Nanobody mutations against NESP55

The target was neuroendocrine-specific golgi family protein P55 (NESP55) from Methylobacteriaceae, possibly a single domain of it.

Target sequence: MREFLVSFHKVVSDDTGHDHRVLQQSVLVRADSNAAALVEAKTLFCRQRGIGDWSLRADTCDIAEIADLAA

Starting nanobody: EVQLLESGGGEVQPGGSLRLSCAASGFTFSSAHLSWYRQAPGKQREWVSTIISSGITIYAESVKGRFTISRDNAKNTLYLQMSSLRAEDTAVYYCAKAKGRTLVIGPGAKTEYYWGQGTLVTVKP

Backbone model:
């Protein structure tokens, strides 16, 4: 099992019209692939917020693989 | 058993700096994802920062650019370097290690943690 960090951001415009990415949440998941990790992370993000579609609360979703977590 | 012990809290003037430490034991430190939380009087405990086992760091918007999370795997110690301190940073600061394998990080995240006892940081008015 591989471990992934999936991060969800909103893009917010400031008073000068410049965009900024504001972290909504990051999710650490264990999965066998990037695709599986994205599916699981989107599910958890939605569950945490009580929504059916992650894009209702975030504009971008980024994935990075990381080392295994030791218990 | 998991043990987390914070230190380094104290009183500081606005604009000042402090470094908090968290001595950890009872788990493989180098493979752990570790967080700082804080709780101001009358408020809920809030997420401050997380460092991933790989070294990736994540910060709350309110502290980004002022606080630096770091770890020393040789000493089993987590740090929080705080700079440009403000009155609103006054809180008890807690070191945290997630109990489970799946971890949600960030504002409002619902994750179970092992907690330290906390160290008080007071920024004088």
């Amino acid at each position: 099992m591989r471990e992934f960090l999936v991060s969800f951001h909103k893009v917010v415009s400031d008073d000068t019209g410049h965009d900024h990415r504001v972290l909504q949440q990051s999710v650490l998941v264990r999965a066998d692939s990037n695709a599986a990790a994205l599916v699981e992370a989107k599910t958890l993000f939605c569950r945490q917020r009580g929504i059916g579609d992650w894009s209702l609360r975030a504009d971008t979703c980024d994935i990075a693989e990381i080392a295994d977590l030791a218990a | 058993e998991v043990q987390l012990l914070e230190s380094g809290g104290g009183e500081v003037q606005p604009g000042g700096s402090l470094r908090l430490s968290c001595a950890a034991s009872g788990f493989t430190f180098s493979s752990a994802h570790l967080s700082w939380y804080r709780q101001a009087p009358g408020k809920q405990r809030e997420w401050v920062s997380t460092i991933i086992s790989s070294g990736i760091t994540i910060y709350a918007e309110s502290v980004k650019g002022r606080f630096t999370i770091s770890r020393d795997n040789a000493k089993n110690t987590l740090y929080l370097q705080m700079s440009s301190l403000r009155a609103e940073d006054t809180a008890v600061y807690y070191c945290a290690k997630a109990k489970g394998r799946t971890l949600v990080i960030g504002p409002g995240a619902k994750t179970e943690y092992y907690w330290g006892q906390g160290t008080l940081v007071t920024v004088k008015p």

Structures and effects on binding were all computed predictions, and none was measured. Numbering is sequential along each chain rather than by an antibody scheme, and residues are the binder's unless assigned to the target.

The site comprised target strands and neighbouring helices. In CDR3, Leu103 and Ile105 made backbone-to-backbone hydrogen bonds with target Leu28 and Ser26, while Val104 lay against target Gln25, Val27 and Gln48. His33 in CDR1 and Ile52 in CDR2 also met target Leu28, and framework Trp47 covered target Leu23. Each mutant was built on the reference, the best design so far.

Mutant 1. With I52L and T111N installed, the nanobody was predicted to be an inferior binder. Ile52 had bridged target Leu28 and Ile66, but leucine reached only the latter. Position 111 in CDR3 had no steady contact either way. The pose shifted, bringing Ile56 onto target Ala70 but costing three CDR3 residues contacts with target Gln25, Leu28 and Gln48. Altered branching at 52 may have spoiled the fit, although neither mutation was tested alone.

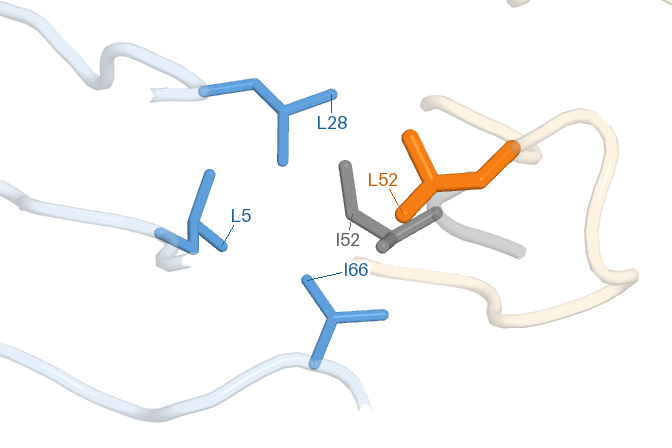
I52L beside target Leu5, Leu28 and Ile66, with the old side chain gray, the new one orange and target residues blue. The close-ups each come from a single predicted structure, whose polar contacts are dashed; the discussion ignores those that don't recur across predictions.

Mutant 2. The modelled interface after L103I and K110I was plausibly more stable, and this mutant became the reference. Ile103 kept the backbone bond and packing with target Leu28. Ile110 kept the backbone hydrogen bond to target Gln48 and now also rested against that residue, while Ile105 lost touch with target Leu28. Isoleucine's preference for strands at 103, the added packing at 110, or both could have helped.

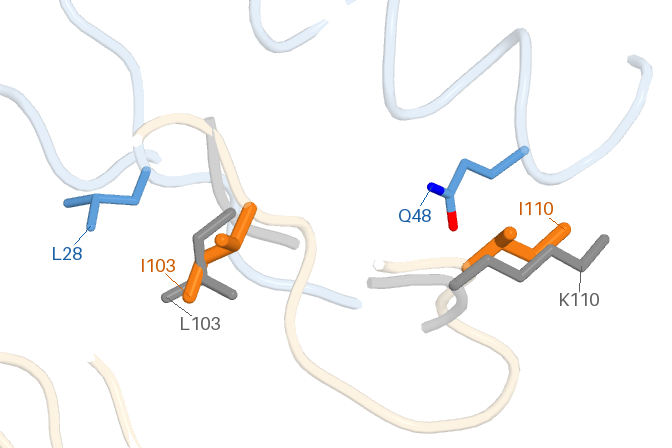
L103I and K110I with target Leu28 and Gln48.

Mutant 3. The I103W, G106N variant was predicted to bind far less strongly than the reference. Ile103 had paired with target Leu28, and Gly106 had no steady partner. The mutant could not be placed reliably, so crowding by the indole and loss of glycine's flexibility were only possible explanations.

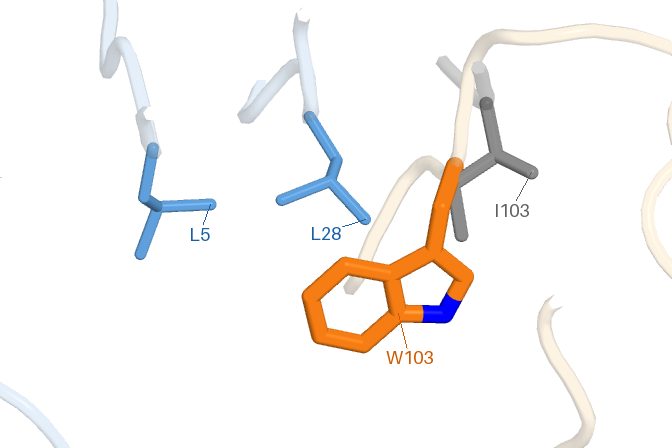
I103W with target Leu5 and Leu28.

Mutant 4. With V104T and I110F installed, a poorer binder was expected. Thr104 retained valine's contacts with target Gln25, Val27 and Gln48 and added a hydrogen bond to the last. Phe110 engaged target Gln48 as isoleucine had. These contacts did not explain the decline, though partly burying a hydroxyl can cost more than a hydrogen bond repays.

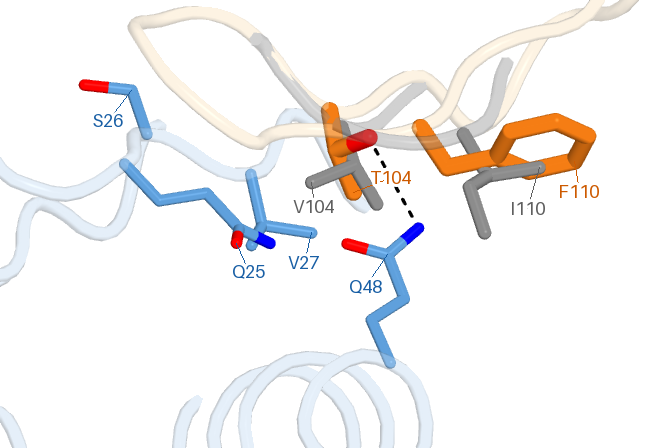
V104T and I110F with target Gln25, Ser26, Val27 and Gln48.

Mutant 5. After K99R and I103L, the computed interface was plausibly less stable. Neither basic residue at 99 engaged the target steadily, and the restored Leu103 held target Leu28 as before. The pose nevertheless moved: Ile56 reached target Ala70, Ile52 left target Leu28, and Val104 left target Val27 and Gln48. This fitted a preference for isoleucine at 103 without isolating it.

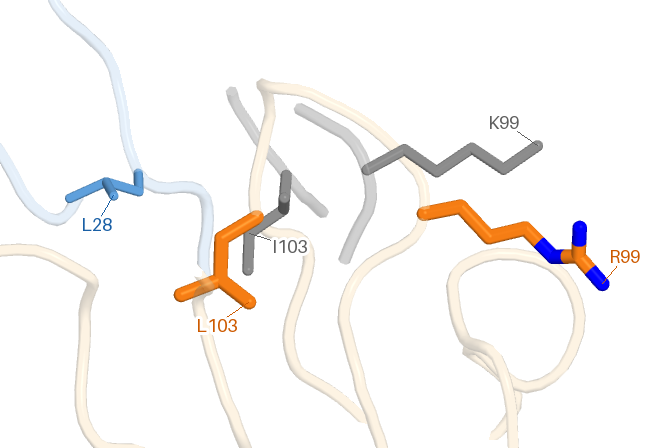
I103L and K99R with target Leu28.

Mutant 6. In the prediction, the I56L, A109D variant seemed to bind far more weakly than the reference. Ile56 in CDR2 had grazed target Leu5 and Ile66, and leucine grazed only the former. Aspartate lost Ala109's faint contact with target Gln25 and Gln48. Thr102 gained a hydrogen bond to target Glu40, but Val104 left target Val27 and Gln48, and Ile110 lost its backbone bond. The new charge may have displaced this part of CDR3.

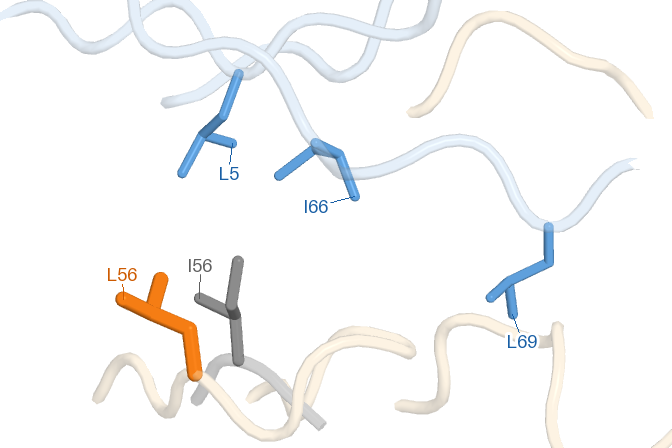
I56L with target Leu5, Ile66 and Leu69.

Mutant 7. Installing I105R and A109L gave a far inferior predicted binder. Ile105 had lain against target Ser26 and bonded to its backbone, while Ala109 had sat at the fringe of the interface. No trustworthy pose emerged. A long, charged side chain in the paired strand, or extra bulk at 109, may have been hard to accommodate.

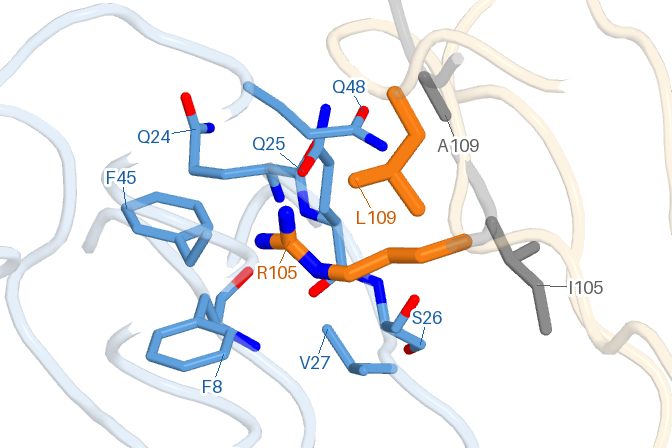
I105R and A109L laid onto the earlier design's pose, with target residues including Gln25, Ser26 and Gln48.

Mutant 8. After I105H and P107H, the interface was computed to be far less stable. Pro107 had only skimmed target Leu23, Gln24, Gln25 and Arg49, but its ring may have shaped the loop beside the pairing of Ile105 with target Ser26. The pose was too uncertain to assign contacts to either histidine.

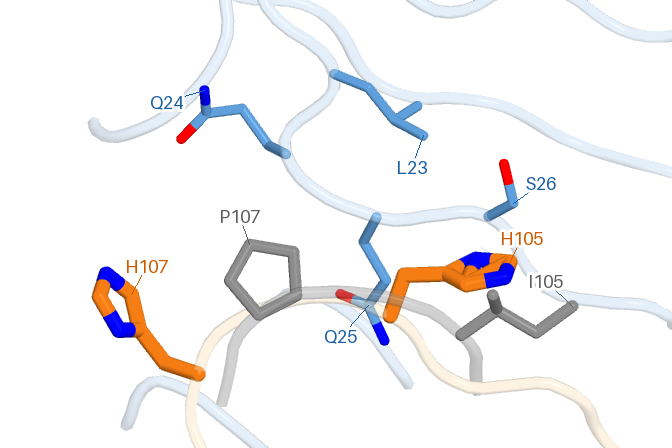
I105H and P107H with target Leu23, Gln24, Gln25 and Ser26.

Mutant 9. The I103V, I105K variant was expected to bind much less strongly than the reference. Both residues that paired with the target strand changed, and no dependable placement was found. Valine preserved the branching at 103, making lysine the likelier culprit, in line with the other polar replacements at 105. Each of those, however, also came with a second mutation.

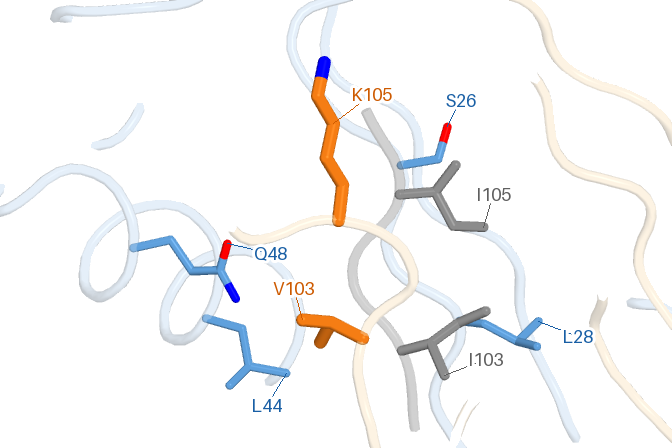
I103V and I105K laid onto the earlier design's pose, with target Ser26, Leu28, Leu44 and Gln48.

Mutant 10. With R101N and A109H installed, the binder was predicted to be far inferior. Arg101 had packed against target Arg30 despite their like charges. Asparagine removed the repulsion but also the packing, and only brushed target Glu3 and Leu28. His109 lost alanine's light contacts, and Val104 left target Val27. Either lost packing at 101 or added bulk at 109 could have been responsible.

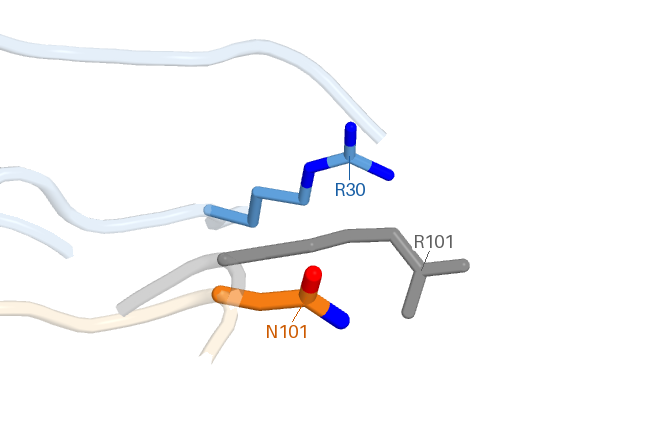
R101N with target Arg30.

Mutant 11. The modelled interface after R101Y and G106A was plausibly far less stable. Without a reliable pose, it was unclear whether tyrosine could replace arginine against target Arg30. Both mutants lacking Gly106 had now fared alike, suggesting that the loop needed a backbone shape most accessible to glycine.

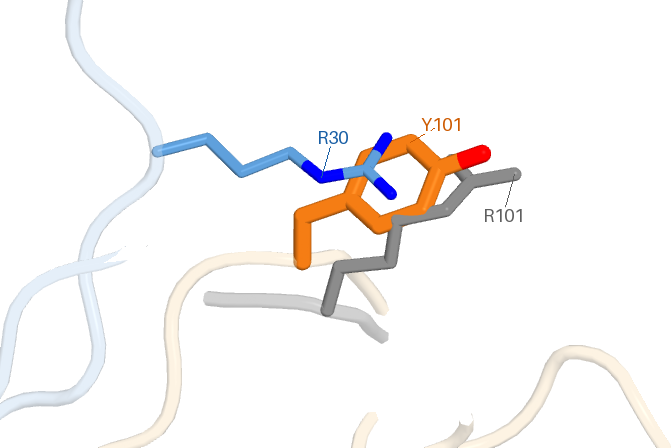
R101Y with target Arg30.

Mutant 12. The T102M, I103Y variant seemed, as modelled, to bind far less strongly than the reference. Thr102 had made only glancing contacts, whereas methionine settled against target Val27 and Leu44. Tyr103 kept the pairing with target Leu28, Ile105 regained contact with that residue, and His33 formed a hydrogen bond to target Glu3. However, Val104 lost target Val27 and Gln48, and Ile110 lost its backbone bond. The larger side chains may have gained contact at their neighbours' expense.

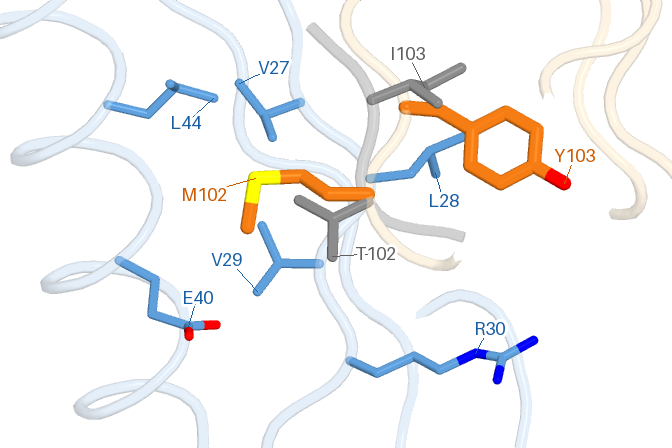
T102M and I103Y with target Val27, Leu28, Val29, Arg30, Glu40 and Leu44.

Mutant 13. With I103L and I110R in place, an inferior binder was predicted. Both positions kept their hydrogen bonds and packing, with target Leu28 and Gln48 respectively, so the contacts offered no explanation. The pair roughly restored the starting chemistry, which had also done worse than two isoleucines.

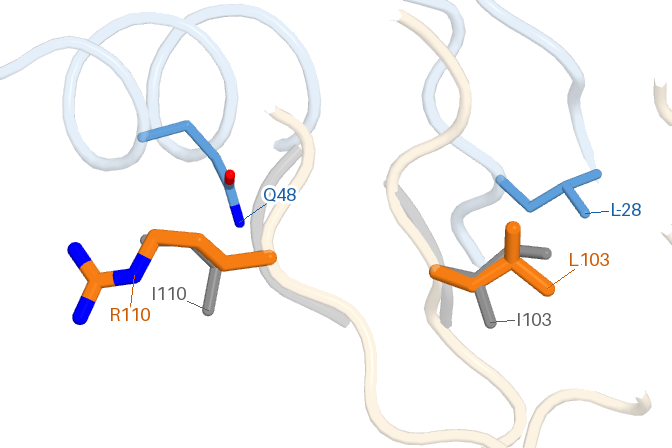
I103L and I110R with target Leu28 and Gln48.

Mutant 14. After I58A and I110V, the predicted interface was far less stable. Ile58 in CDR2 had covered target Leu5, whereas alanine merely grazed target Leu23. Val110 still lay against target Gln48 but lost the backbone bond to it, and Val104 also lost that contact. Trimming both hydrophobic side chains probably loosened the fit, in unknown shares.

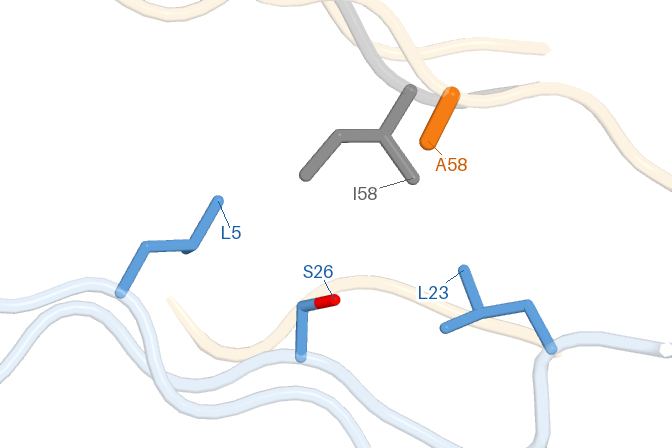
I58A with target Leu5, Leu23 and Ser26.

Mutant 15. The S54A, R101S variant was predicted to bind more strongly than the reference and replaced it. Ser54 in CDR2 had lightly touched target Ile66, and alanine stayed peripheral, near target Ile66 and Ala70. Ser101 removed the positive charge beside target Arg30 while keeping the packing that asparagine had lost. This was a plausible source of the gain, though S54A may have contributed.

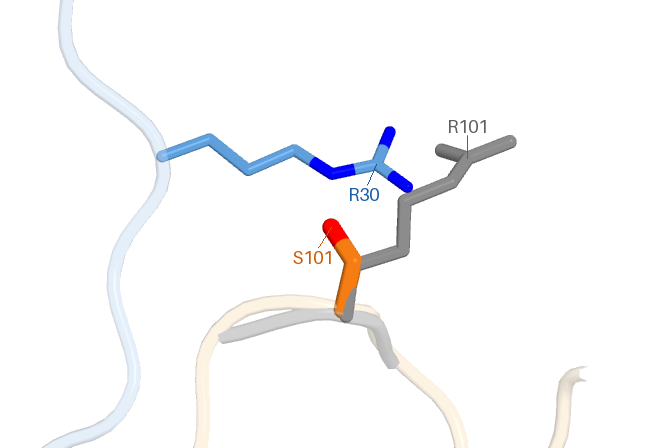
R101S with target Arg30.

Mutant 16. With I56Y and T102Y installed, the binder was expected to be far inferior. In the new reference, Ile56 rested on target Ile66 and Leu69, and tyrosine exchanged the former for target Leu5. Tyr102 firmed up threonine's faint contacts with target Val29 and Leu44. Meanwhile Ile52, Val104 and Ile110 lost packing with target Leu28, Val27 and Gln48 respectively. Again, added bulk appeared to disturb the central contacts.

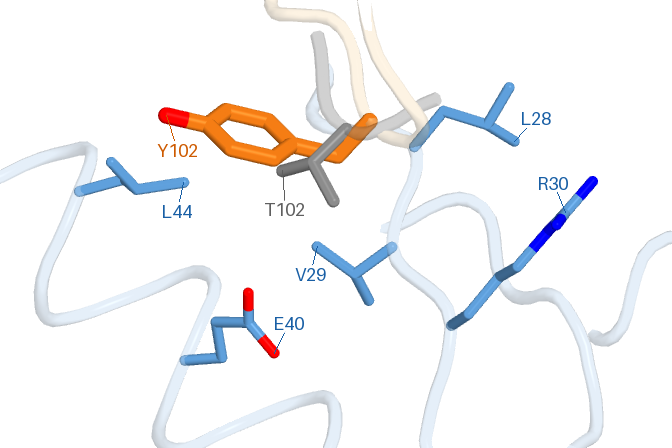
T102Y with target Leu28, Val29, Arg30, Glu40 and Leu44.

The best design was mutant 15, carrying S54A, R101S, L103I and K110I. It was predicted to bind far better than the start, with moderate confidence in its interface.

Final sequence: EVQLLESGGGEVQPGGSLRLSCAASGFTFSSAHLSWYRQAPGKQREWVSTIISAGITIYAESVKGRFTISRDNAKNTLYLQMSSLRAEDTAVYYCAKAKGSTIVIGPGAITEYYWGQGTLVTVKP

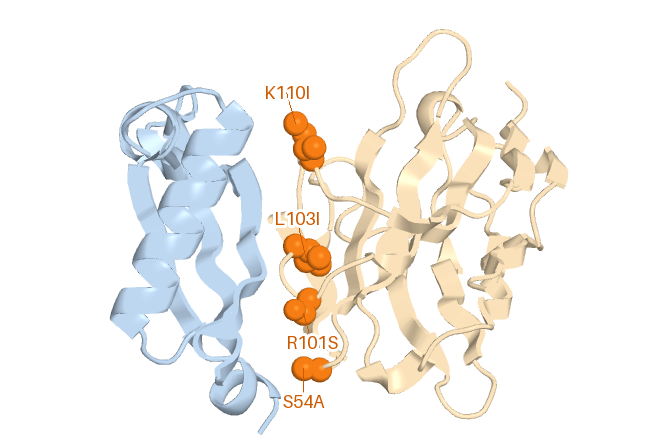
The final complex, with the target pale blue, the binder pale orange and side chains that differ from the start as orange spheres.

The predictions favored a CDR3 paired with target Leu28 and Ser26 through Ile103 and Ile105, with branched, nonpolar Val104 and Ile110 against target Gln48. They also favored a small, neutral serine at 101 beside target Arg30. His33, Trp47 and the isoleucines at 52, 56 and 58 covered the surrounding hydrophobic surface. They disfavored bulk at 102 and 109, aromatics at 103, polar or charged residues at 105, shortening Ile58, and replacing Gly106 or Pro107. Since mutations came in pairs, these preferences remained inferences. New contacts never paid off when Val104 lost part of its hold on the target.